Interviewer: The target is a bacterial Cupin 2 conserved barrel domain-containing protein.

Its sequence is: MSDLLTAYADLDAEIEIQKDGTISKTLYQDDSLKVVLFGFDAGQELSEHTAAVPAMLQFLDGDATVTLGEKTIDAAANTFVHMTAKLPHSITANKPTKMLLMLLKGAKPNG

The starting minibinder is: NEFYAFPHNEEKFEETQENAIRAIEENAKSEKERKEWLRLFEKARKSLPLLKAFVKELLKHFLF

Folding the sequences together gives this model.
Amino acid sequence: MSDLLTAYADLDAEIEIQKDGTISKTLYQDDSLKVVLFGFDAGQELSEHTAAVPAMLQFLDGDATVTLGEKTIDAAANTFVHMTAKLPHSITANKPTKMLLMLLKGAKPNG
Amino acid sequence: NEFYAFPHNEEKFEETQENAIRAIEENAKSEKERKEWLRLFEKARKSLPLLKAFVKELLKHFLF
């Protein structure tokens, strides 16, 4: 066991889906990485947009339609996505959906 | 404390407004960005549908 780790025994328990809404919880953040847990009620969507840094999506539960550049996938529990920086993407929750976002920010030296 | 719940119903309308303001205040990178997003919030807070749409833009801009 390491004192230098962050761990969650059950990510599902960290958020509750909000009726007709969205919830976000930052689980971890440093200069190189941001980890955010999202919950979307059925019908919630984030229209096409980009992130300035590479990102990974890990779907924990639910059913979502995800566009990724020219591709479209159906995301469910255990769906994993890696996106390069600036790849256009959208997410539409077809039922209540929990998703982990990991942003790879890269550290910059001071000086 | 970056935990933001955005329920969209009449009983929690004030909670969503407060959380939207807090998300802007905690995540804006400049005074100009903060003022612009608060101005947009003031227009959006007039109804549940407008606030819901505003929250989606806020999530895309600040939290995703």

All structures and binding changes discussed here are computational predictions, not experimental observations.

Does the binder mutation N9T improve predicted binding, or is it a liability?

Designer: It improves predicted binding by a large margin. In this binder loop, asparagine has no lasting contact with the target, whereas threonine rests against target K19. Its methyl group may suit the hydrocarbon stretch of the lysine side chain. This variant becomes the running best.

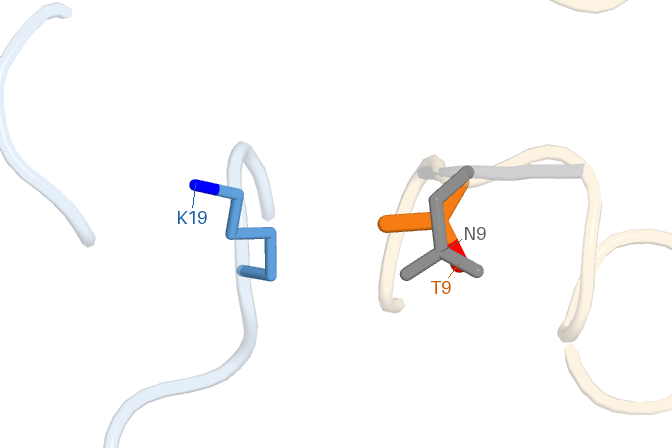
N9T beside target K19, with the old side chain in gray, the new one in orange and the target in blue. Throughout, dashed lines are the polar contacts of just the one model drawn; a bond that most other predictions lack is treated as absent in the text.

Interviewer: Is the F64Y variant expected to bind less well than the running best?

Designer: No, it is expected to bind about as well. The binder's terminal F64 sits among target F38, L46, H49, H89, I91, M99 and L101. Tyrosine adds a hydrogen bond to H89 but loses I91 and M99, so the polar gain may just offset the hydrophobic loss. F64 stays.

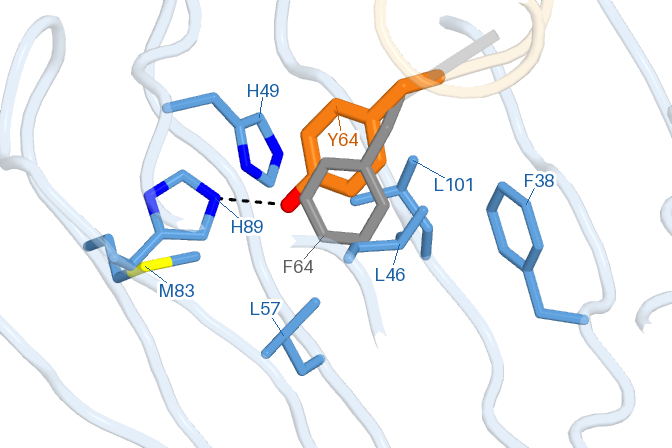
F64Y among target residues including F38, L46, H49, H89 and L101.

Interviewer: What is your best estimate of whether Y4G strengthens, weakens or preserves binding?

Designer: It weakens it greatly, by this estimate. Y4, in the binder's strand, pairs its backbone with target S24. Glycine only grazes target T22 and I23, and the pairing shifts: binder F3 takes over S24, while binder E2 loses its backbone bond to target T26. Glycine's flexibility probably makes the strand's register harder to hold, so Y4 is kept.

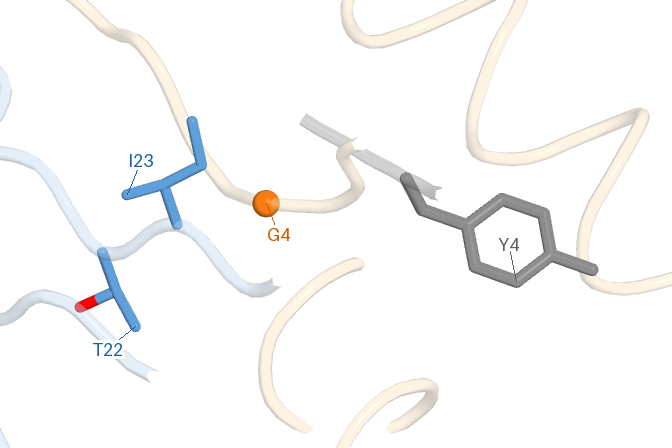
Y4G near target T22 and I23, with the old binder laid onto the new pose.

Interviewer: Which direction does predicted binding move with K52Y?

Designer: Downward. K52, in the binder's third helix, forms a salt bridge with target D20. Tyrosine instead lies against target Q44 and hydrogen-bonds to it. The bridge from binder K56 to target E45 also goes, as does binder P7's contact with target Q18. The new contacts apparently cannot repay those losses, and the mutation is dropped.

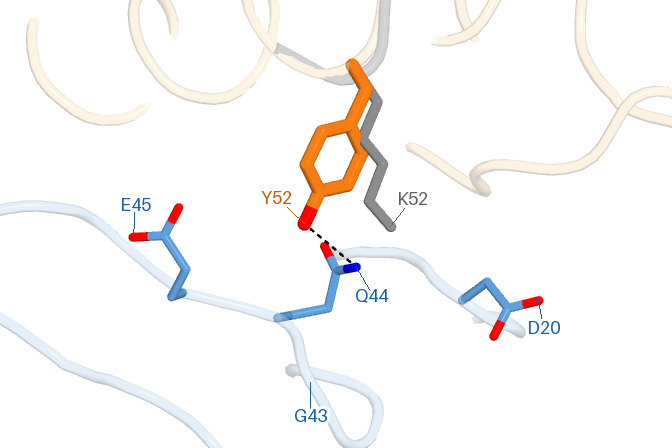
K52Y with target D20, G43, Q44 and E45.

Interviewer: How would you categorise F6K: predicted to enhance affinity, reduce it or leave it alone?

Designer: It is predicted to reduce affinity severely. Binder F6 both pairs its backbone with target T22 and lies against that residue. With lysine, the binder has no reliable placement on the target, so individual contacts cannot be read. A flexible, charged side chain may be a poor substitute for the ring in this strand. F6 remains.

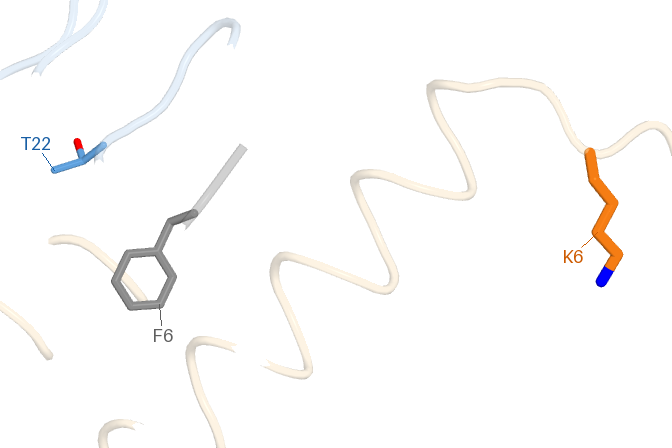
F6K near target T22, with the variant laid onto the earlier design's pose.

Interviewer: Is modelled binding enhanced by the A5T/K60M variant?

Designer: No, modelled binding is greatly diminished. In the running best, strand residue A5 touches target Q18 and I23, while helix residue K60 lies along target L46 and H49 and hydrogen-bonds to S47. The variant cannot be positioned with any certainty. Threonine adds bulk and methionine lacks lysine's amino group, but either could be responsible. Neither is kept.

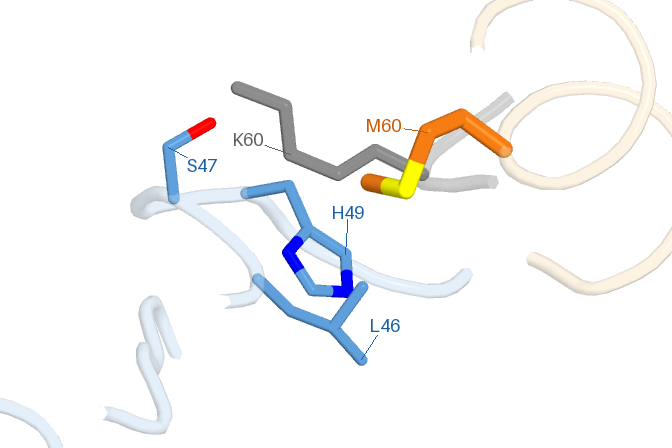
K60M with target L46, S47 and H49.

Interviewer: Is K52N a predicted improvement or a liability?

Designer: It's a serious liability in the prediction. Asparagine gives up the salt bridge to target D20 and finds no stable partner. Binder K56 again loses its bridge to target E45, and new hydrogen bonds from binder K56 and F62 to target Q44 and K34, respectively, do not seem to compensate. Together with K52Y, this suggests that lysine's charge and reach matter, and K52 stays.

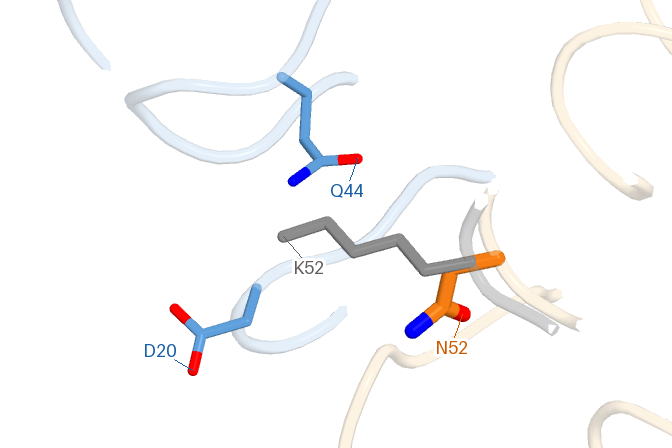
K52N with target D20 and Q44.

Interviewer: Does the L63P variant bind less well than the running best in the model?

Designer: Yes, it is predicted to bind far less well. Binder L63 only brushes target S24, V36, F38 and L101, and proline's contacts are similarly faint. But proline lacks the backbone hydrogen a helix needs and may distort the end of the third helix. That would fit binder K60 losing target L46 and binder F64 losing target H49. Leucine is retained.

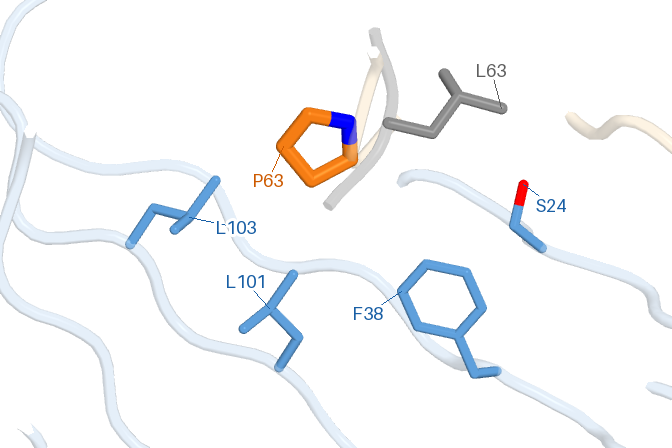
L63P with target S24, F38, L101 and L103.

Interviewer: Would you estimate that F3N strengthens, weakens or preserves binding?

Designer: It preserves it, by this estimate. F3, in the binder's strand, lies across target I23 and K25, and asparagine keeps only K25. The ring's contact with I23 therefore seems to contribute little. The running best is unchanged.

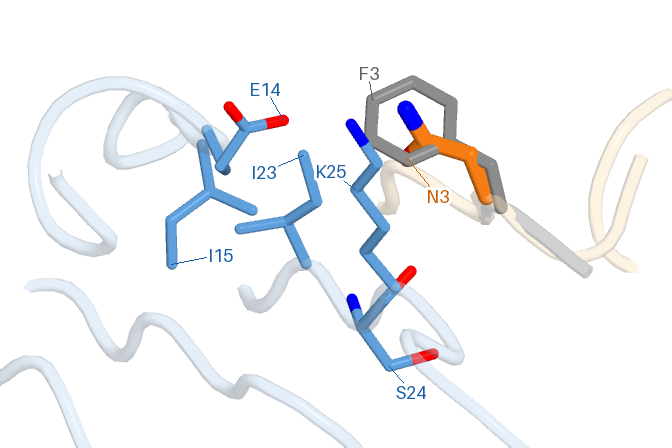
F3N with target E14, I15, I23, S24 and K25.

Interviewer: Which way does computed binding move with F6Y/K60R?

Designer: Sharply downward. Binder F6 normally meets target T22, and K60 meets target L46, S47 and H49, but this variant has no dependable bound arrangement. The added hydroxyl or arginine's broader tip may fit poorly, though their effects cannot be separated. Both mutations are discarded.

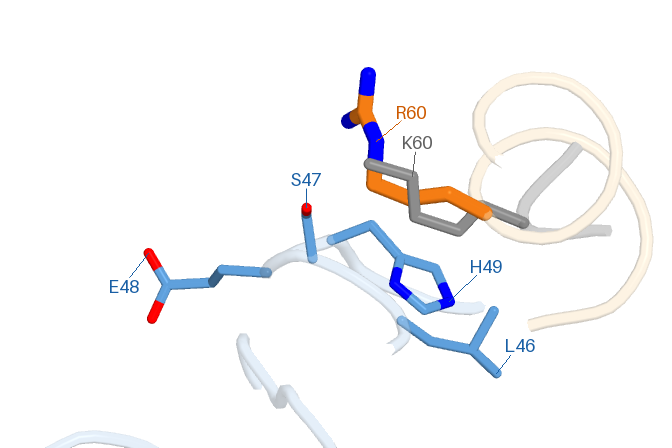
K60R with target L46, S47, E48 and H49.

Interviewer: Categorise E2G by its prediction: affinity-enhancing, affinity-reducing or affinity-neutral.

Designer: Affinity-enhancing, as predicted by the model. Binder E2, in the loop before the strand, has a backbone hydrogen bond with target T26. Glycine keeps it and adds another from its backbone to T26, although binder N1 loses touch with that residue. Glycine's freedom may let this loop settle into a better bonding geometry. E2G joins N9T in the running best.

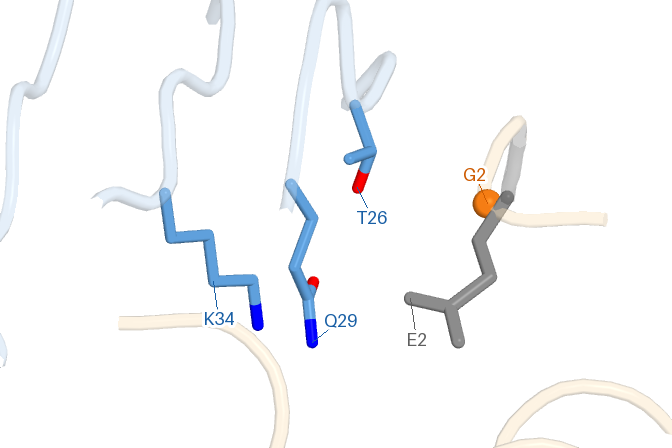
E2G with target T26, Q29 and K34.

Interviewer: Is predicted binding enhanced by F3R/A5S?

Designer: No, it is diminished. Arginine loses the ring's contact with target I23 and brings a positive charge close to target K25. Serine, like alanine, touches target Q18 and I23, but is more polar. Repulsion, the new hydroxyl or both could explain the decline. Neither mutation carries forward.

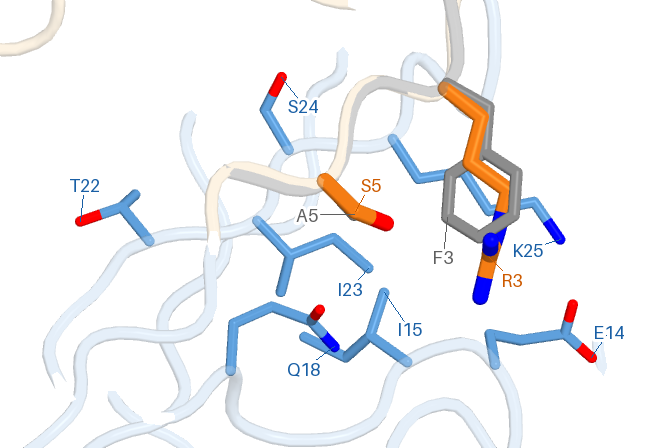
F3R/A5S with target residues including Q18, I23 and K25.

Interviewer: Does H8F/L59I improve modelled binding, or is it a liability?

Designer: It improves modelled binding. In the binder's loop, phenylalanine keeps histidine's backbone bond to target K19 and contact with D20, adds a backbone bond to D20, and reaches G21 and Q44. In the third helix, isoleucine retains leucine's contacts with target T22 and L46 and adds F38. Binder K56 trades its salt bridge for hydrogen bonds to target Q44 and the E45 backbone. Snugger packing at either site may help, and both mutations enter the running best.

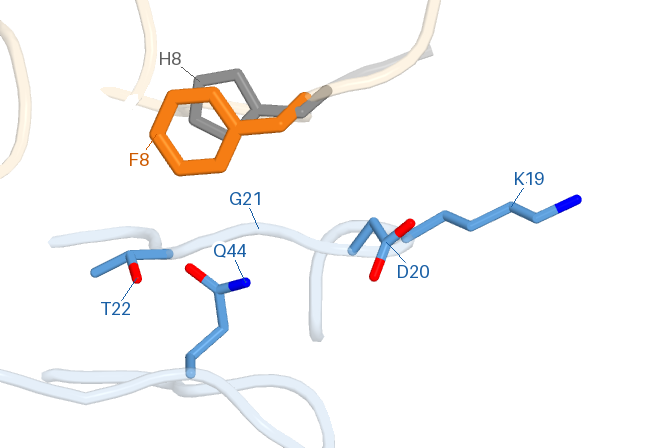
H8F with target K19, D20, G21, T22 and Q44.

Interviewer: Is K60N expected to bind less well than the running best?

Designer: Yes, less well. Asparagine hydrogen-bonds to target S47 and H49 but loses lysine's contact with L46. Binder F8 and K56 also let go of target Q44, although K56 regains its salt bridge. Lysine's long chain and polar tip together probably suit this site better, so K60 stays.

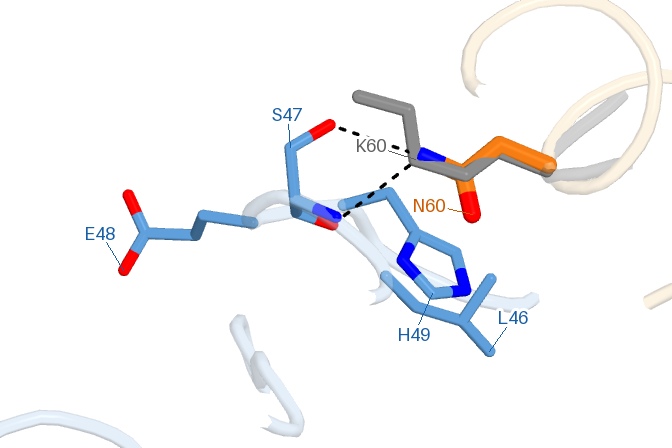
K60N with target L46, S47, E48 and H49.

Interviewer: By your best estimate, does F3E strengthen, weaken or preserve binding?

Designer: It preserves it, by this estimate. Glutamate keeps the contacts with target I23 and K25 and adds a salt bridge to K25. The cost of drawing those charges out of water may cancel the gain. F3 remains.

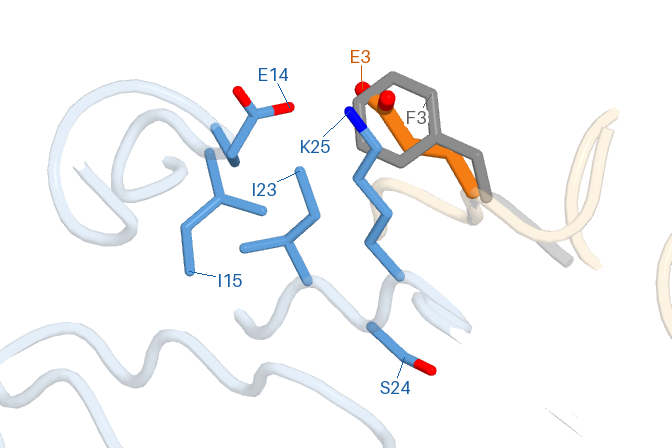
F3E with target residues including I23 and K25.

Interviewer: Which direction does predicted binding take with K60H/F64L?

Designer: Downward. Histidine keeps target H49 but loses L46 and the hydrogen bond to S47. Leucine still touches target F38 and H49 but misses L46, H89, I91 and L101. An underfilled pocket is a plausible cause, though neither mutation can be blamed alone. Both are dropped.

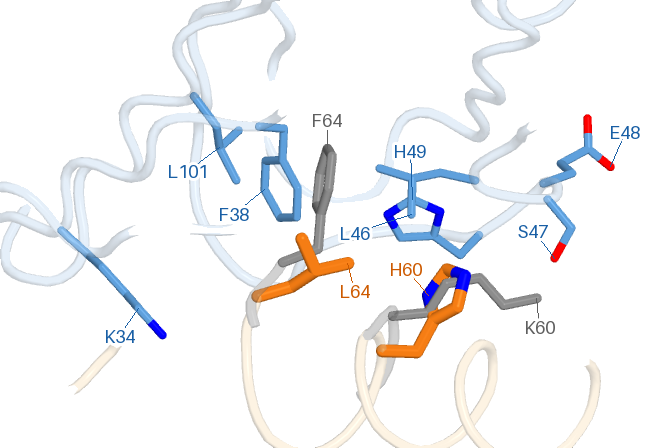
K60H/F64L with target residues including F38, L46, S47, H49 and L101.

Interviewer: Would you class F3L as enhancing, reducing or neutral for computed affinity?

Designer: Neutral. Leucine covers target I23 and K25 as phenylalanine does, again suggesting that this position needs no ring. The running best stands.

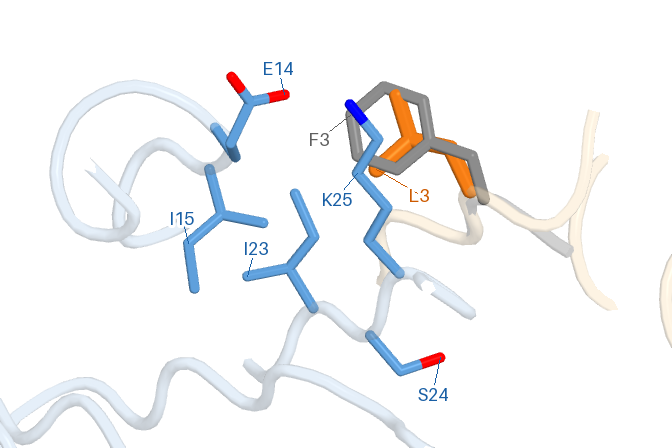
F3L with target residues including I23 and K25.

Interviewer: Is modelled binding enhanced by P7Y?

Designer: No, it is diminished. Tyrosine touches target Q18 as proline does, but its neighbours in the binder's strand lose packing: A5 against target Q18 and I23, and F6 against target T22. Proline's rigidity may hold them in place, so P7 is kept.

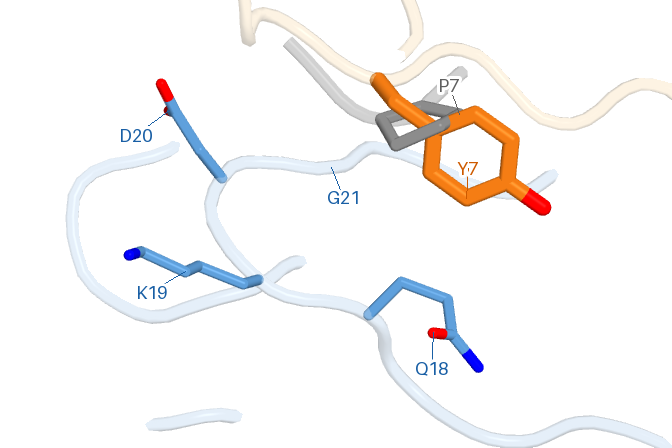
P7Y with target Q18, K19, D20 and G21.

Interviewer: Which design ranks highest overall?

Designer: The one carrying E2G/H8F/N9T/L59I. It is predicted to bind far better than the start, and its interface is modelled with confidence.

Its sequence is: NGFYAFPFTEEKFEETQENAIRAIEENAKSEKERKEWLRLFEKARKSLPLLKAFVKELIKHFLF

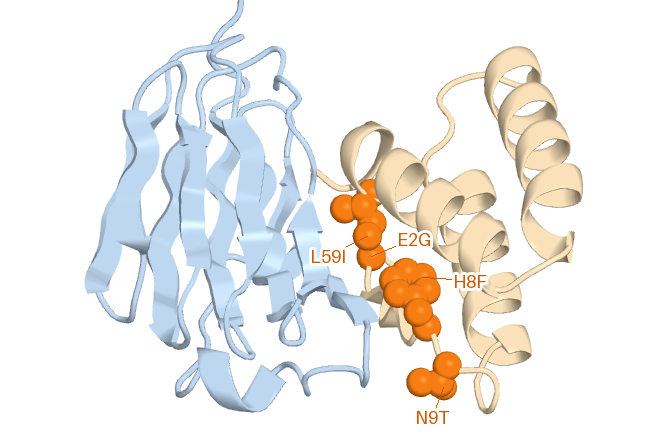
The final complex, with the target in pale blue, the binder in pale orange and the side chains that differ from the start as orange spheres.

Interviewer: What does this target want from a binder?

Designer: The predictions favor a strand and its flanking loops paired along the target's backbone, with binder positions 2, 4, 6 and 8 meeting target T26, S24, T22 and K19/D20. Glycine suits loop position 2 but not strand position 4, where tyrosine does much better. They also favor F6, P7 and T9 on the binder, while position 3 accepts phenylalanine, leucine, asparagine or glutamate. Support for A5, F8 and I59 comes only from paired mutations.

On the binder's third helix, they favor lysine at 52, within reach of target D20, and at 60, along target L46, S47 and H49. Beyond it, an aromatic ring at 64 suits the pocket around target F38, H89 and L101. They argue against a loosened strand, lysine at 6, proline at 63 and trading the lysines at 52 and 60 for short polar side chains. An extra hydrogen bond or salt bridge does not by itself ensure better predicted binding.